Designing a minibinder against a Pedobacter DinB-like protein

The target is a DinB-like domain-containing protein from Pedobacter. Its binding site is mostly helical, with hydrophobic and aromatic side chains lying beside a strip of charged ones.

Target sequence: MTKQDYIHIYERDLQRLITEMEAYGQQEEIWLTAPGISNTAGHLTQHLIGNLRTFVCLPMGGFPYERDREAEFKAVRFTYEALLKELYALKADVKTSIEKLEDLDAAYPIEVKEVYEGQTNDFMLCHLLAHLAYHTGQINYHRRLLTK

Starting binder, 92 residues: SYWDFLEDMLEMFEFFGSPEAFVDFLLSDFKEEDDGEDYEEEKKIAQLELSVFKKYFEKQLASGKLSPEFEDLANKAKAEIEKELEVLAKAN

The two are predicted to dock like this:
């Protein structure tokens, strides 16, 4: 995997998330709750923004960010339109951040307390991409099961 | 814990009905374009994404930290990924 490979995949997966959010028939549906659903699509999207800002954009790109992880899941922090705007900004800033990396095999600059002990930039990009795809899959299911 | 997402992801493979179903989700954009103008680009993206997940599962399996249940799920997911990579390598 090269930096350009990661840039390409992250742009594609973030665009997939944007496309999922745009596929809701009514914008308020991103906040729908139901028995057996722990997190709404809106909250998962807020979580993904906070996650990638914290673990990609800040440490790799130097973009200042102060995370409130609890609020990602417990508050409606953004309107639908603001979420989409944040996702487009995130997509651009993730690209810039990965471009700034000098060495994928170098040590990741922030110790992630609960992530497994693969601490290279390369490992963290793999881990965070899997996390993005995982929650995008949850959002896909939320939309398909709860909206008609 | 908040960072035990690998175990949550492997349980989500079961929620999708199988590791195969999750791989189908990862390939959904490619399959929608299998005869369109973007076929070669979507094929390349699919190959790269599957390669990332293969590498990720290989690192996790090598860690020795997975329970036997999650080790089995990760091996099944990796095997499905390897099959799809072989299919993509032969597709035109």
């Amino acid at each position: 995997m090269t930096k350009q490979d990661y840039i390409h995949i992250y742009e594609r997966d973030l665009q997939r998330l944007i496309t999922e959010m745009e596929a809701y028939g009514q914008q308020e549906e991103i906040w729908l709750t139901a028995p057996g659903i722990s997190n709404t699509a809106g909250h998962l999207t807020q979580h993904l923004i906070g996650n990638l800002r914290t673990f990609v954009c800040l440490p790799m790109g130097g973009f200042p960010y102060e995370r409130d992880r609890e609020a990602e899941f417990k508050a409606v922090r953004f309107t639908y339109e603001a979420l989409l705007k944040e996702l487009y900004a995130l997509k651009a800033d993730v690209k810039t951040s990965i471009e700034k990396l000098e060495d994928l095999d170098a040590a990741y600059p922030i110790e992630v307390k609960e992530v497994y002990e693969g601490q290279t930039n390369d490992f963290m990009l793999c881990h965070l991409l899997a996390h993005l795809a995982y929650h995008t899959g949850q959002i896909n299911y939320h939309r398909r099961l709860l909206t008609k | 814990s908040y960072w035990d997402f690998l175990e949550d992801m492997l349980e989500m493979f079961e929620f999708f009905g199988s590791p195969e179903a999750f791989v189908d989700f990862l390939l959904s954009d490619f399959k929608e374009e299998d005869d369109g103008e973007d076929y070669e680009e979507e094929k390349k993206i699919a190959q790269l994404e599957l390669s990332v997940f293969k590498k990720y599962f290989e690192k996790q399996l090598a860690s020795g930290k997975l329970s036997p249940e999650f080790e089995d799920l990760a091996n099944k997911a990796k095997a499905e990924i390897e099959k799809e990579l072989e299919v993509l390598a032969k597709a035109n």

All structures and binding outcomes here are computational estimates, and none has been measured. Each step makes substitutions in the running best and is compared with it.

At the start, the binder's first helix lies along target Tyr134 and Tyr141, and its second meets target Arg12, Arg16 and Gly137. Its third runs from target Arg12 and Ile9 across to Ala130, Cys126 and Phe123.

Step 1 makes Y2D and K59S, and predicted affinity is much higher. In the binder's opening loop, Tyr2 only grazes target Glu114, whereas Asp2 forms salt bridges with target Arg67 and Arg69, hydrogen-bonds to Asn51 and rests against Phe55. Binder Trp3 also gains target Met124 and Leu128. In the third helix, Ser59 gives up most of the lysine's contact with target Phe123. A carboxylate meeting two arginines is the likelier source of the gain, though neither substitution is tested alone. Both carry forward.

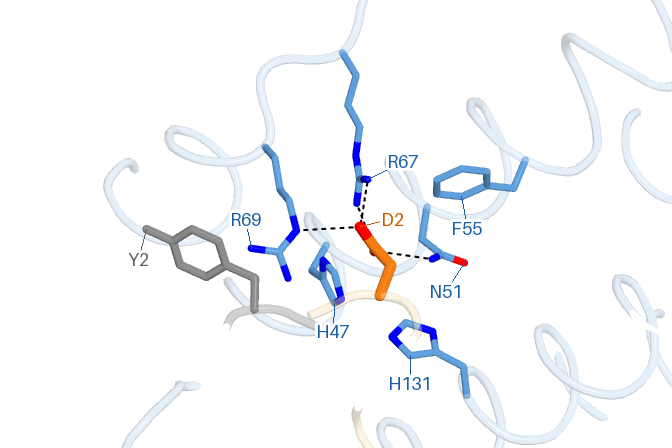
Y2D near target Asn51, Phe55, Arg67 and Arg69, with the old binder laid onto the new pose, the old side chain gray, the new one orange and target residues blue. Each close-up shows one of several predicted models, with close polar atoms joined by dashes; the text goes by what most predictions agree on, which may be fewer bonds.

Step 2 tries M12D, which leaves predicted affinity about the same. Binder Met12, in the first helix, lies against target Tyr134, Gln138 and Tyr141. Aspartate loses Tyr141 but hydrogen-bonds to the other two, so polar bonds may roughly repay the lost packing. Met12 stays.

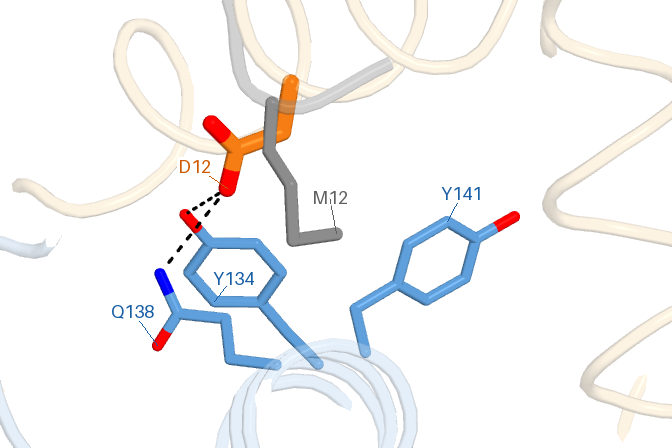
M12D beside target Tyr134, Gln138 and Tyr141.

With I45L in step 3, the binder is predicted to bind more tightly. Isoleucine at this third-helix position touches target Arg12, while leucine also reaches His8 and Ile9. The two side chains are the same size, so leucine's more distant branch point probably fits this patch better, and it generally suits a helix too. Leu45 joins the running best.

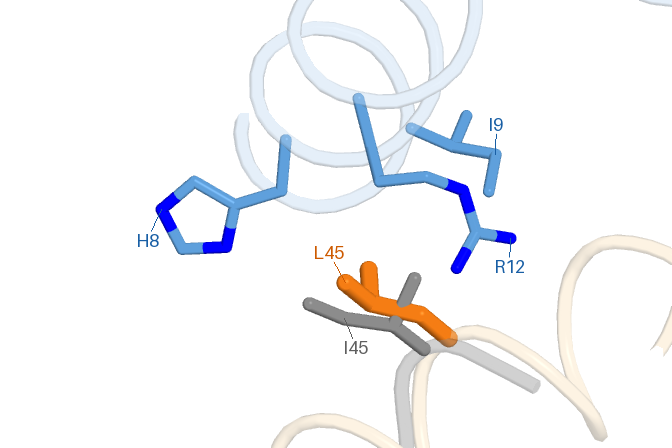
I45L with target His8, Ile9 and Arg12.

Step 4 combines D2W and K55Y, and the result is far inferior by the score. Binder Trp2 lies against target Val112, Tyr116 and Met124, abandoning the aspartate's bonds to Asn51, Arg67 and Arg69. In the binder's third helix, Tyr55 still touches target Cys126 but cannot replace the lysine's salt bridge to Asp122. Both substitutions trade charge pairing for aromatic bulk, which plausibly explains the drop. Neither is kept.

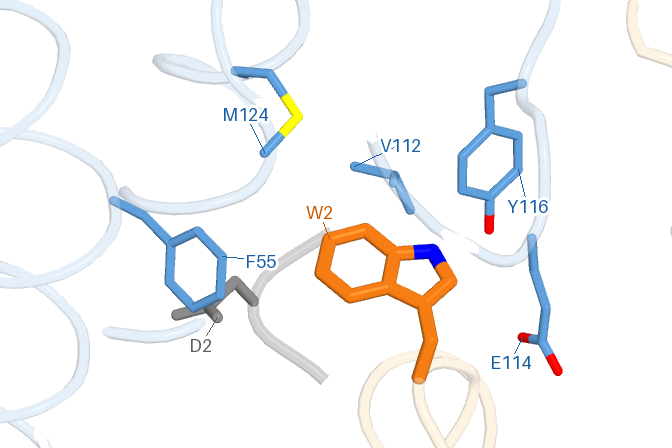
D2W near target Val112, Tyr116 and Met124, with the old binder laid onto the new pose.

Step 5, F22Q, lowers predicted affinity. Phe22 in the binder's second helix sits against target Tyr134, and glutamine finds no lasting partner. The loss of a hydrophobic ring beside that tyrosine is the likely cost, so Phe22 remains.

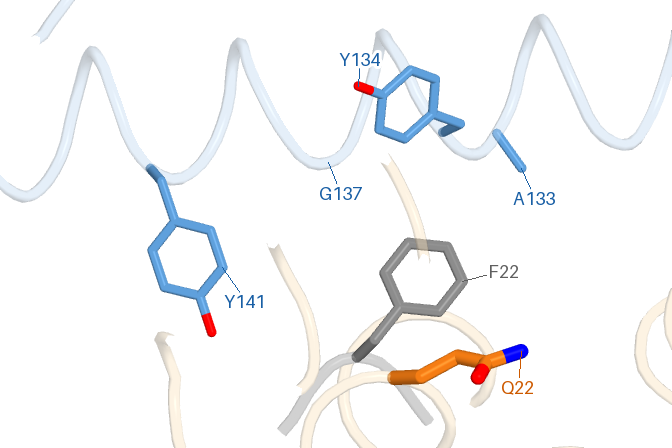
F22Q with target Ala133, Tyr134, Gly137 and Tyr141.

Step 6 pairs S1R with E49K, and this variant is predicted to bind more weakly. Binder residue 1 only brushes the target in either form. In the third helix, Glu49 bridges to target Arg12 and Arg16 despite the nearby negative Asp13. Lysine pairs with Asp13 instead, the pose shifts, and binder Asp2 loses target Asn51 and Phe55. Satisfying the arginines seems to matter more than relieving the repulsion, although S1R may contribute. Both are dropped.

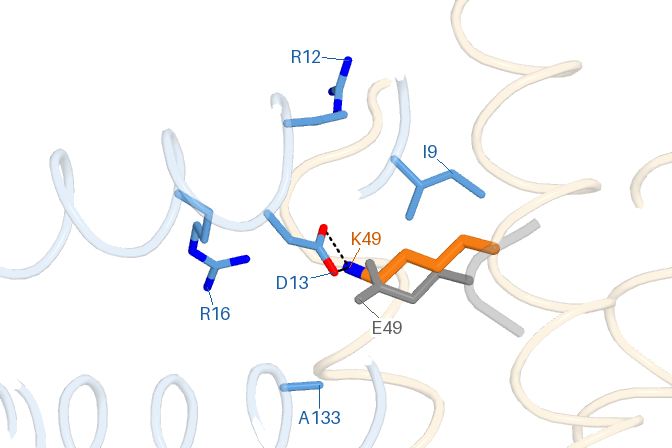
E49K among target Ile9, Arg12, Asp13 and Arg16.

In step 7, D2Y, K43E, A46F and S63K together give much lower predicted affinity. Binder Tyr2 loses all the aspartate's contacts, including target Arg67 and Arg69. In the third helix, Glu43 and Phe46 make no lasting contact, and Lys63 gives up the serine's contact with target Tyr116. The lost salt bridges are a reasonable suspect, but the blame cannot be divided. The running best stands.

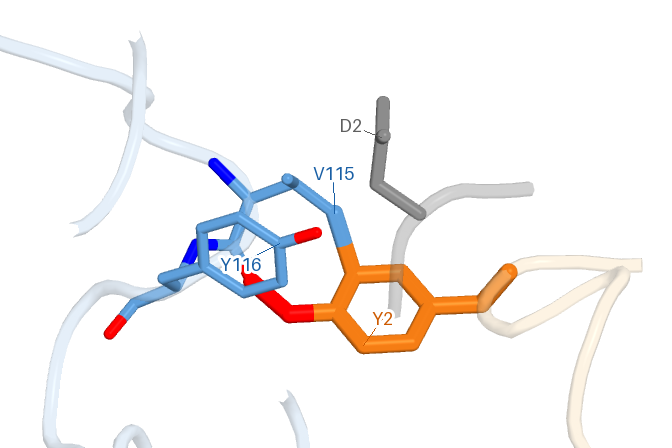
D2Y with target Val115 and Tyr116, the old binder laid onto the new pose.

Step 8 makes D2Y, F5Y, V52Q and S59E, and the binder is predicted to bind far more weakly. Its Tyr2 now touches target Leu128 and His131, again without the salt bridges. In the same loop, Tyr5 loses the phenylalanine's hold on target Ala130, His131 and Tyr134. Binder Gln52 and Glu59 add hydrogen bonds to target Tyr6 and His127, respectively, apparently too little to offset the disrupted loop. None is retained.

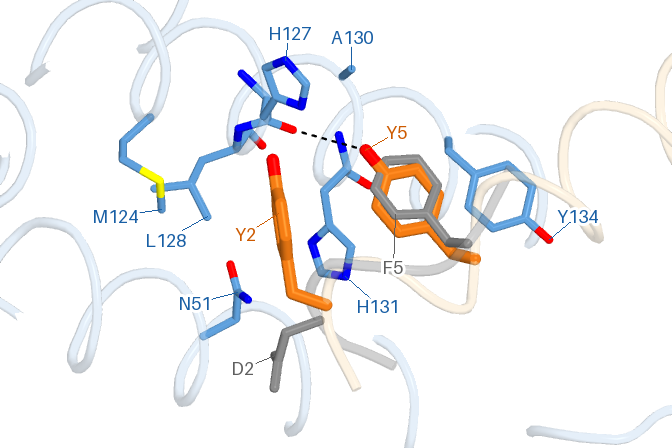
D2Y and F5Y near target His127, Leu128, Ala130, His131 and Tyr134.

Step 9 brings W3V, M12Y, L26Q and L48Y, a set that is far inferior by the score. Binder Trp3 fills a largely hydrophobic patch that includes target Phe55, Val112, Val115, Met124 and Leu128, and the much smaller valine does not engage it. Binder residue 26 loses its backbone hydrogen bond to target Arg16. The new tyrosines find partners, but in a different pose, so individual effects are hard to read. The set is discarded.

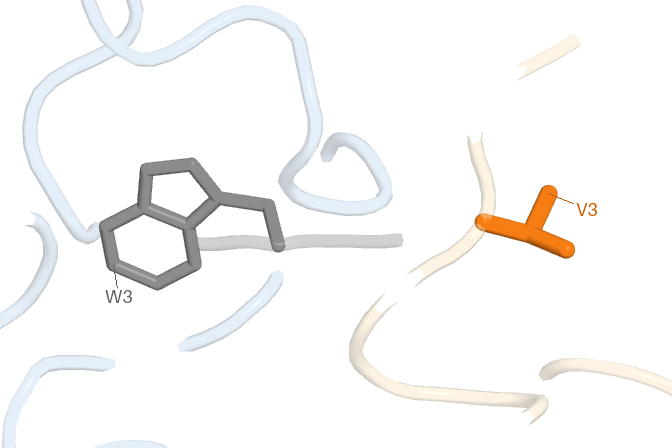
W3V with the old binder laid onto the new pose and no target residue close enough to draw.

Step 10 brings W3F, F15K, F25W and D34K, and predicted affinity is higher. Unlike valine, binder Phe3 keeps the hydrophobic patch, releasing only target Glu114 and His127. In the first helix, Lys15 exchanges contact with target Leu145 for Tyr141 and a hydrogen bond to the backbone of Gly36. In the second, Trp25 sets a larger ring on the same target residues as before: Arg16, Thr136, Gly137 and Asn140. Binder Lys34, in a loop, has no stable partner. The new bond or better ring fits could account for the gain, and all four carry forward.

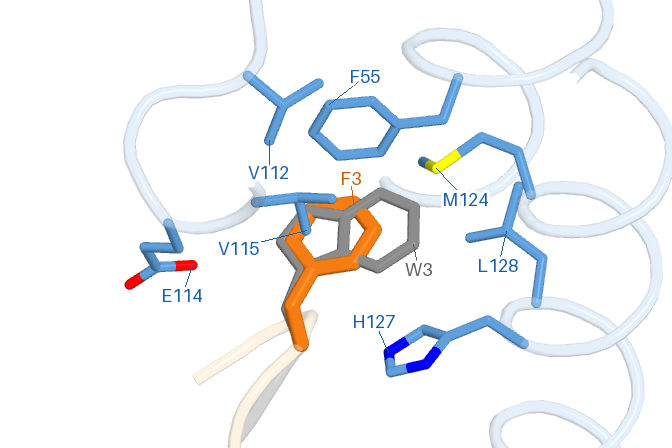
W3F against target Phe55, Val112, Val115, Met124 and Leu128.

After E42Q in step 11, predicted affinity is essentially unchanged. Binder Glu42, in the third helix, forms a salt bridge with target Arg12, which glutamine merely skims. That bridge may be dispensable because binder Asp29 and Glu49 also pair with the arginine. Glu42 stays.

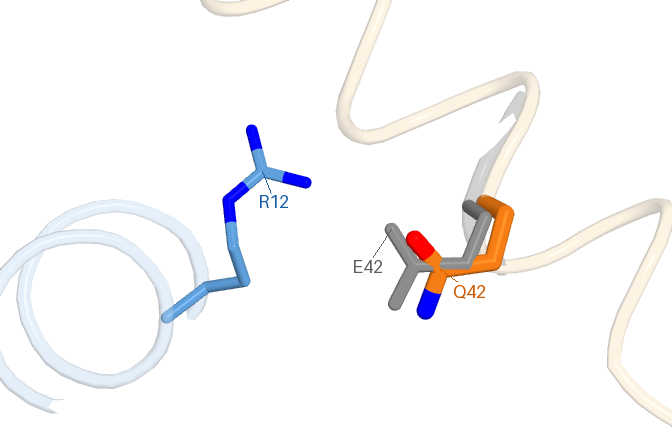
E42Q beside target Arg12.

Step 12, Y56F, is about level by the score. Either ring at this third-helix position lies on target His127 and Ala130, suggesting that the hydroxyl adds little. The running best keeps Tyr56.

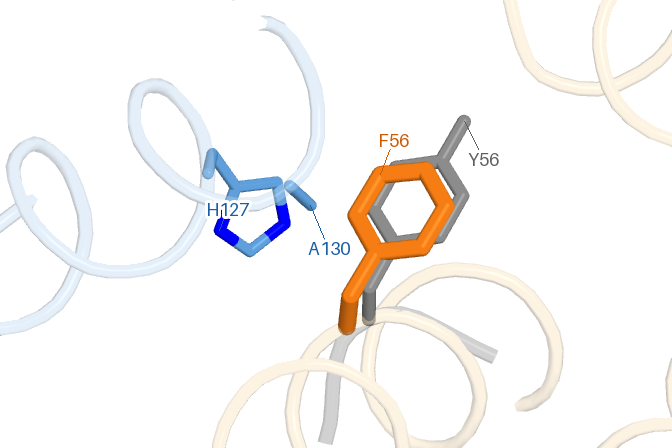
Y56F against target His127 and Ala130.

Step 13 tries L45D, and predicted affinity is lower. Aspartate gains a salt bridge to target Arg12 but loses the leucine's contacts with His8 and Ile9. As in step 3, covering this patch with a nonpolar side chain appears to count, and another acid at Arg12 does not make up for it. Leu45 remains.

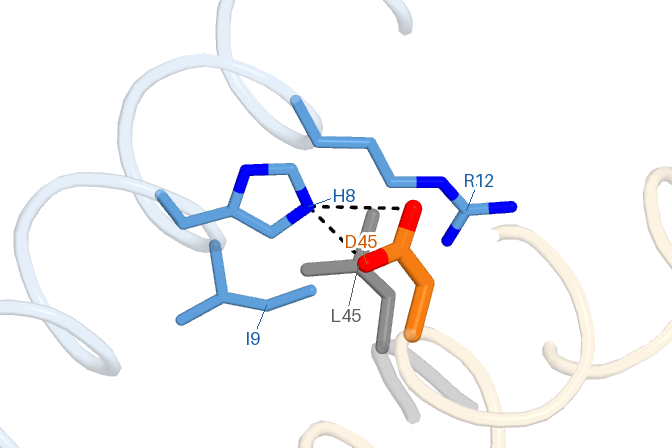
L45D with target His8, Ile9 and Arg12.

Step 14 combines D8V, L45K, E49I and F53V, and the variant is predicted to bind much more weakly. It cannot be placed reliably on the target, so its contacts are unknown. The earlier structure suggests that binder Lys45 would bring positive charge toward target Arg12 just as Ile49 removes a neutralizing acid. Binder Val53 would also offer less surface than phenylalanine to target Ala130 and Ala133. All four are dropped.

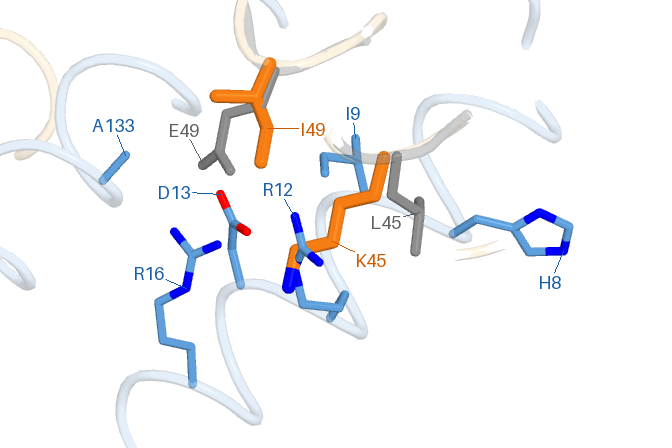
L45K and E49I near target Ile9, Arg12 and Arg16, with the variant laid onto the earlier design's pose.

Step 15 puts E42Q and Y56F together, with little change in predicted affinity. Binder Gln42 hydrogen-bonds to target Arg12 in place of the salt bridge, and binder Phe56 keeps the ring contacts with target His127 and Ala130. This agrees with the separate substitutions, and the running best is unchanged.

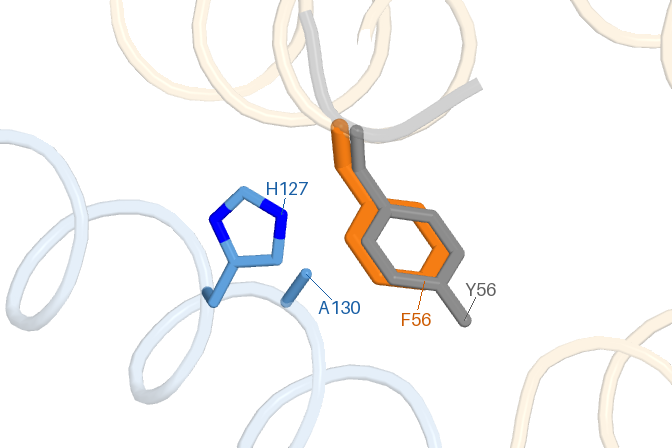
Y56F beside target His127 and Ala130.

In step 16, M9L, Y56F, S67T and L85F prove far inferior by the score. Binder Leu9 still touches target Tyr134, binder Phe56 keeps its partners, and positions 67 and 85 stay off the interface. Binder Glu49 loses its bridge to target Arg12, but the contacts hardly explain so large a drop. Since Y56F is neutral alone, the other substitutions or their combination probably bear the cost. None is kept.

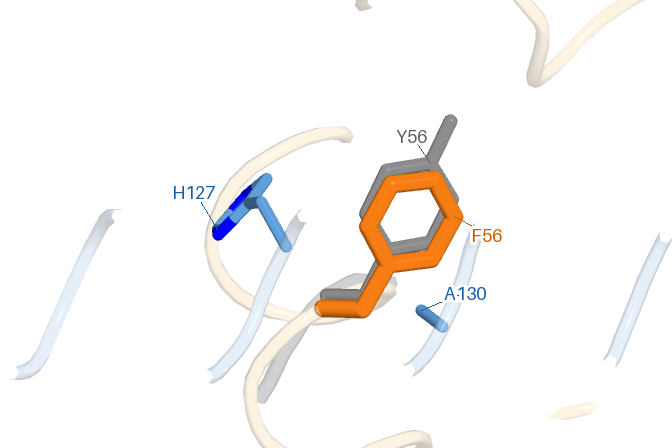
Y56F with target His127 and Ala130.

Step 17 makes A46M, and predicted affinity is much lower. Ala46 in the binder's third helix scarcely reaches target Arg12, and methionine makes no stable target contact. Around it, binder Phe30 comes against that arginine while binder Glu49 loses its bridge to it. The longer side chain may crowd its neighbours, a reading also compatible with Phe46 in step 7. Ala46 stays.

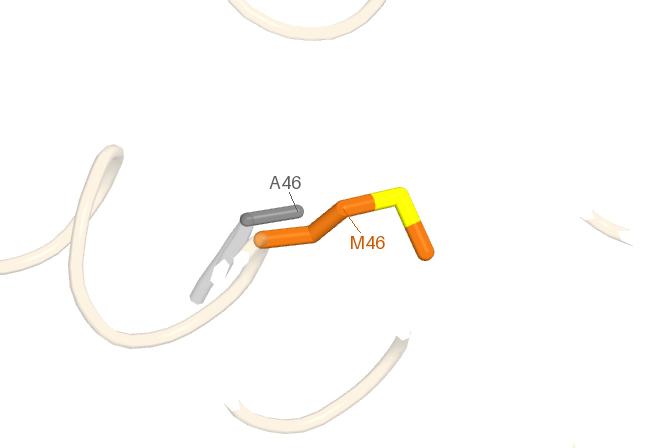
A46M, with no target residue close enough to draw.

The overall best is the design from step 10, carrying Y2D, W3F, F15K, F25W, D34K, I45L and K59S. It is predicted to bind far more tightly than the starting binder, and its interface is modelled with confidence.

Final sequence: SDFDFLEDMLEMFEKFGSPEAFVDWLLSDFKEEKDGEDYEEEKKLAQLELSVFKKYFESQLASGKLSPEFEDLANKAKAEIEKELEVLAKAN

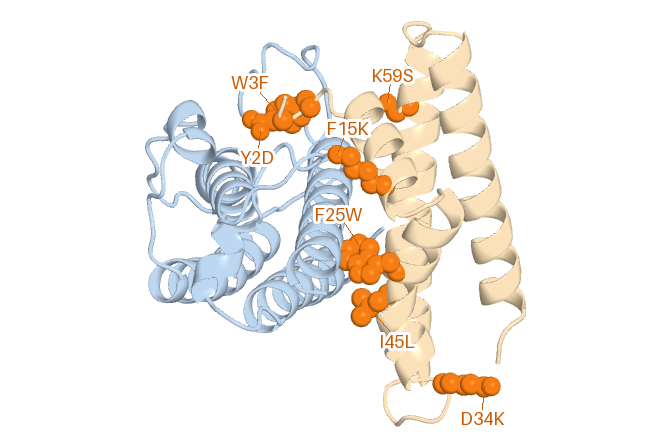
The whole final complex, with the target pale blue, the binder pale orange and side chains that differ from the start as orange spheres.

For this target, the predictions favor acids facing two pairs of arginines: binder Asp2 at target Arg67 and Arg69, and binder Asp29 and Glu49 at target Arg12 and Arg16. They also favor an aromatic ring at binder position 3 for the patch around target Phe55 and Met124, leucine at 45 for target His8 and Ile9, and phenylalanine at 22 for target Tyr134. Binder Phe5, Trp25, Val52 and Phe53 supply further packing, while Lys15 and Lys55 reach the target's Gly36 backbone and Asp122, respectively. Of these, only positions 22 and 45 are tested singly, so the other preferences are less certain.

The predictions tolerate aspartate at binder position 12, glutamine at 42 and phenylalanine at 56. They disfavor glutamine at 22, charge at 45 and bulk at 46, along with designs that put an aromatic at 2, shrink the ring at 3 to valine or remove the acid at 49.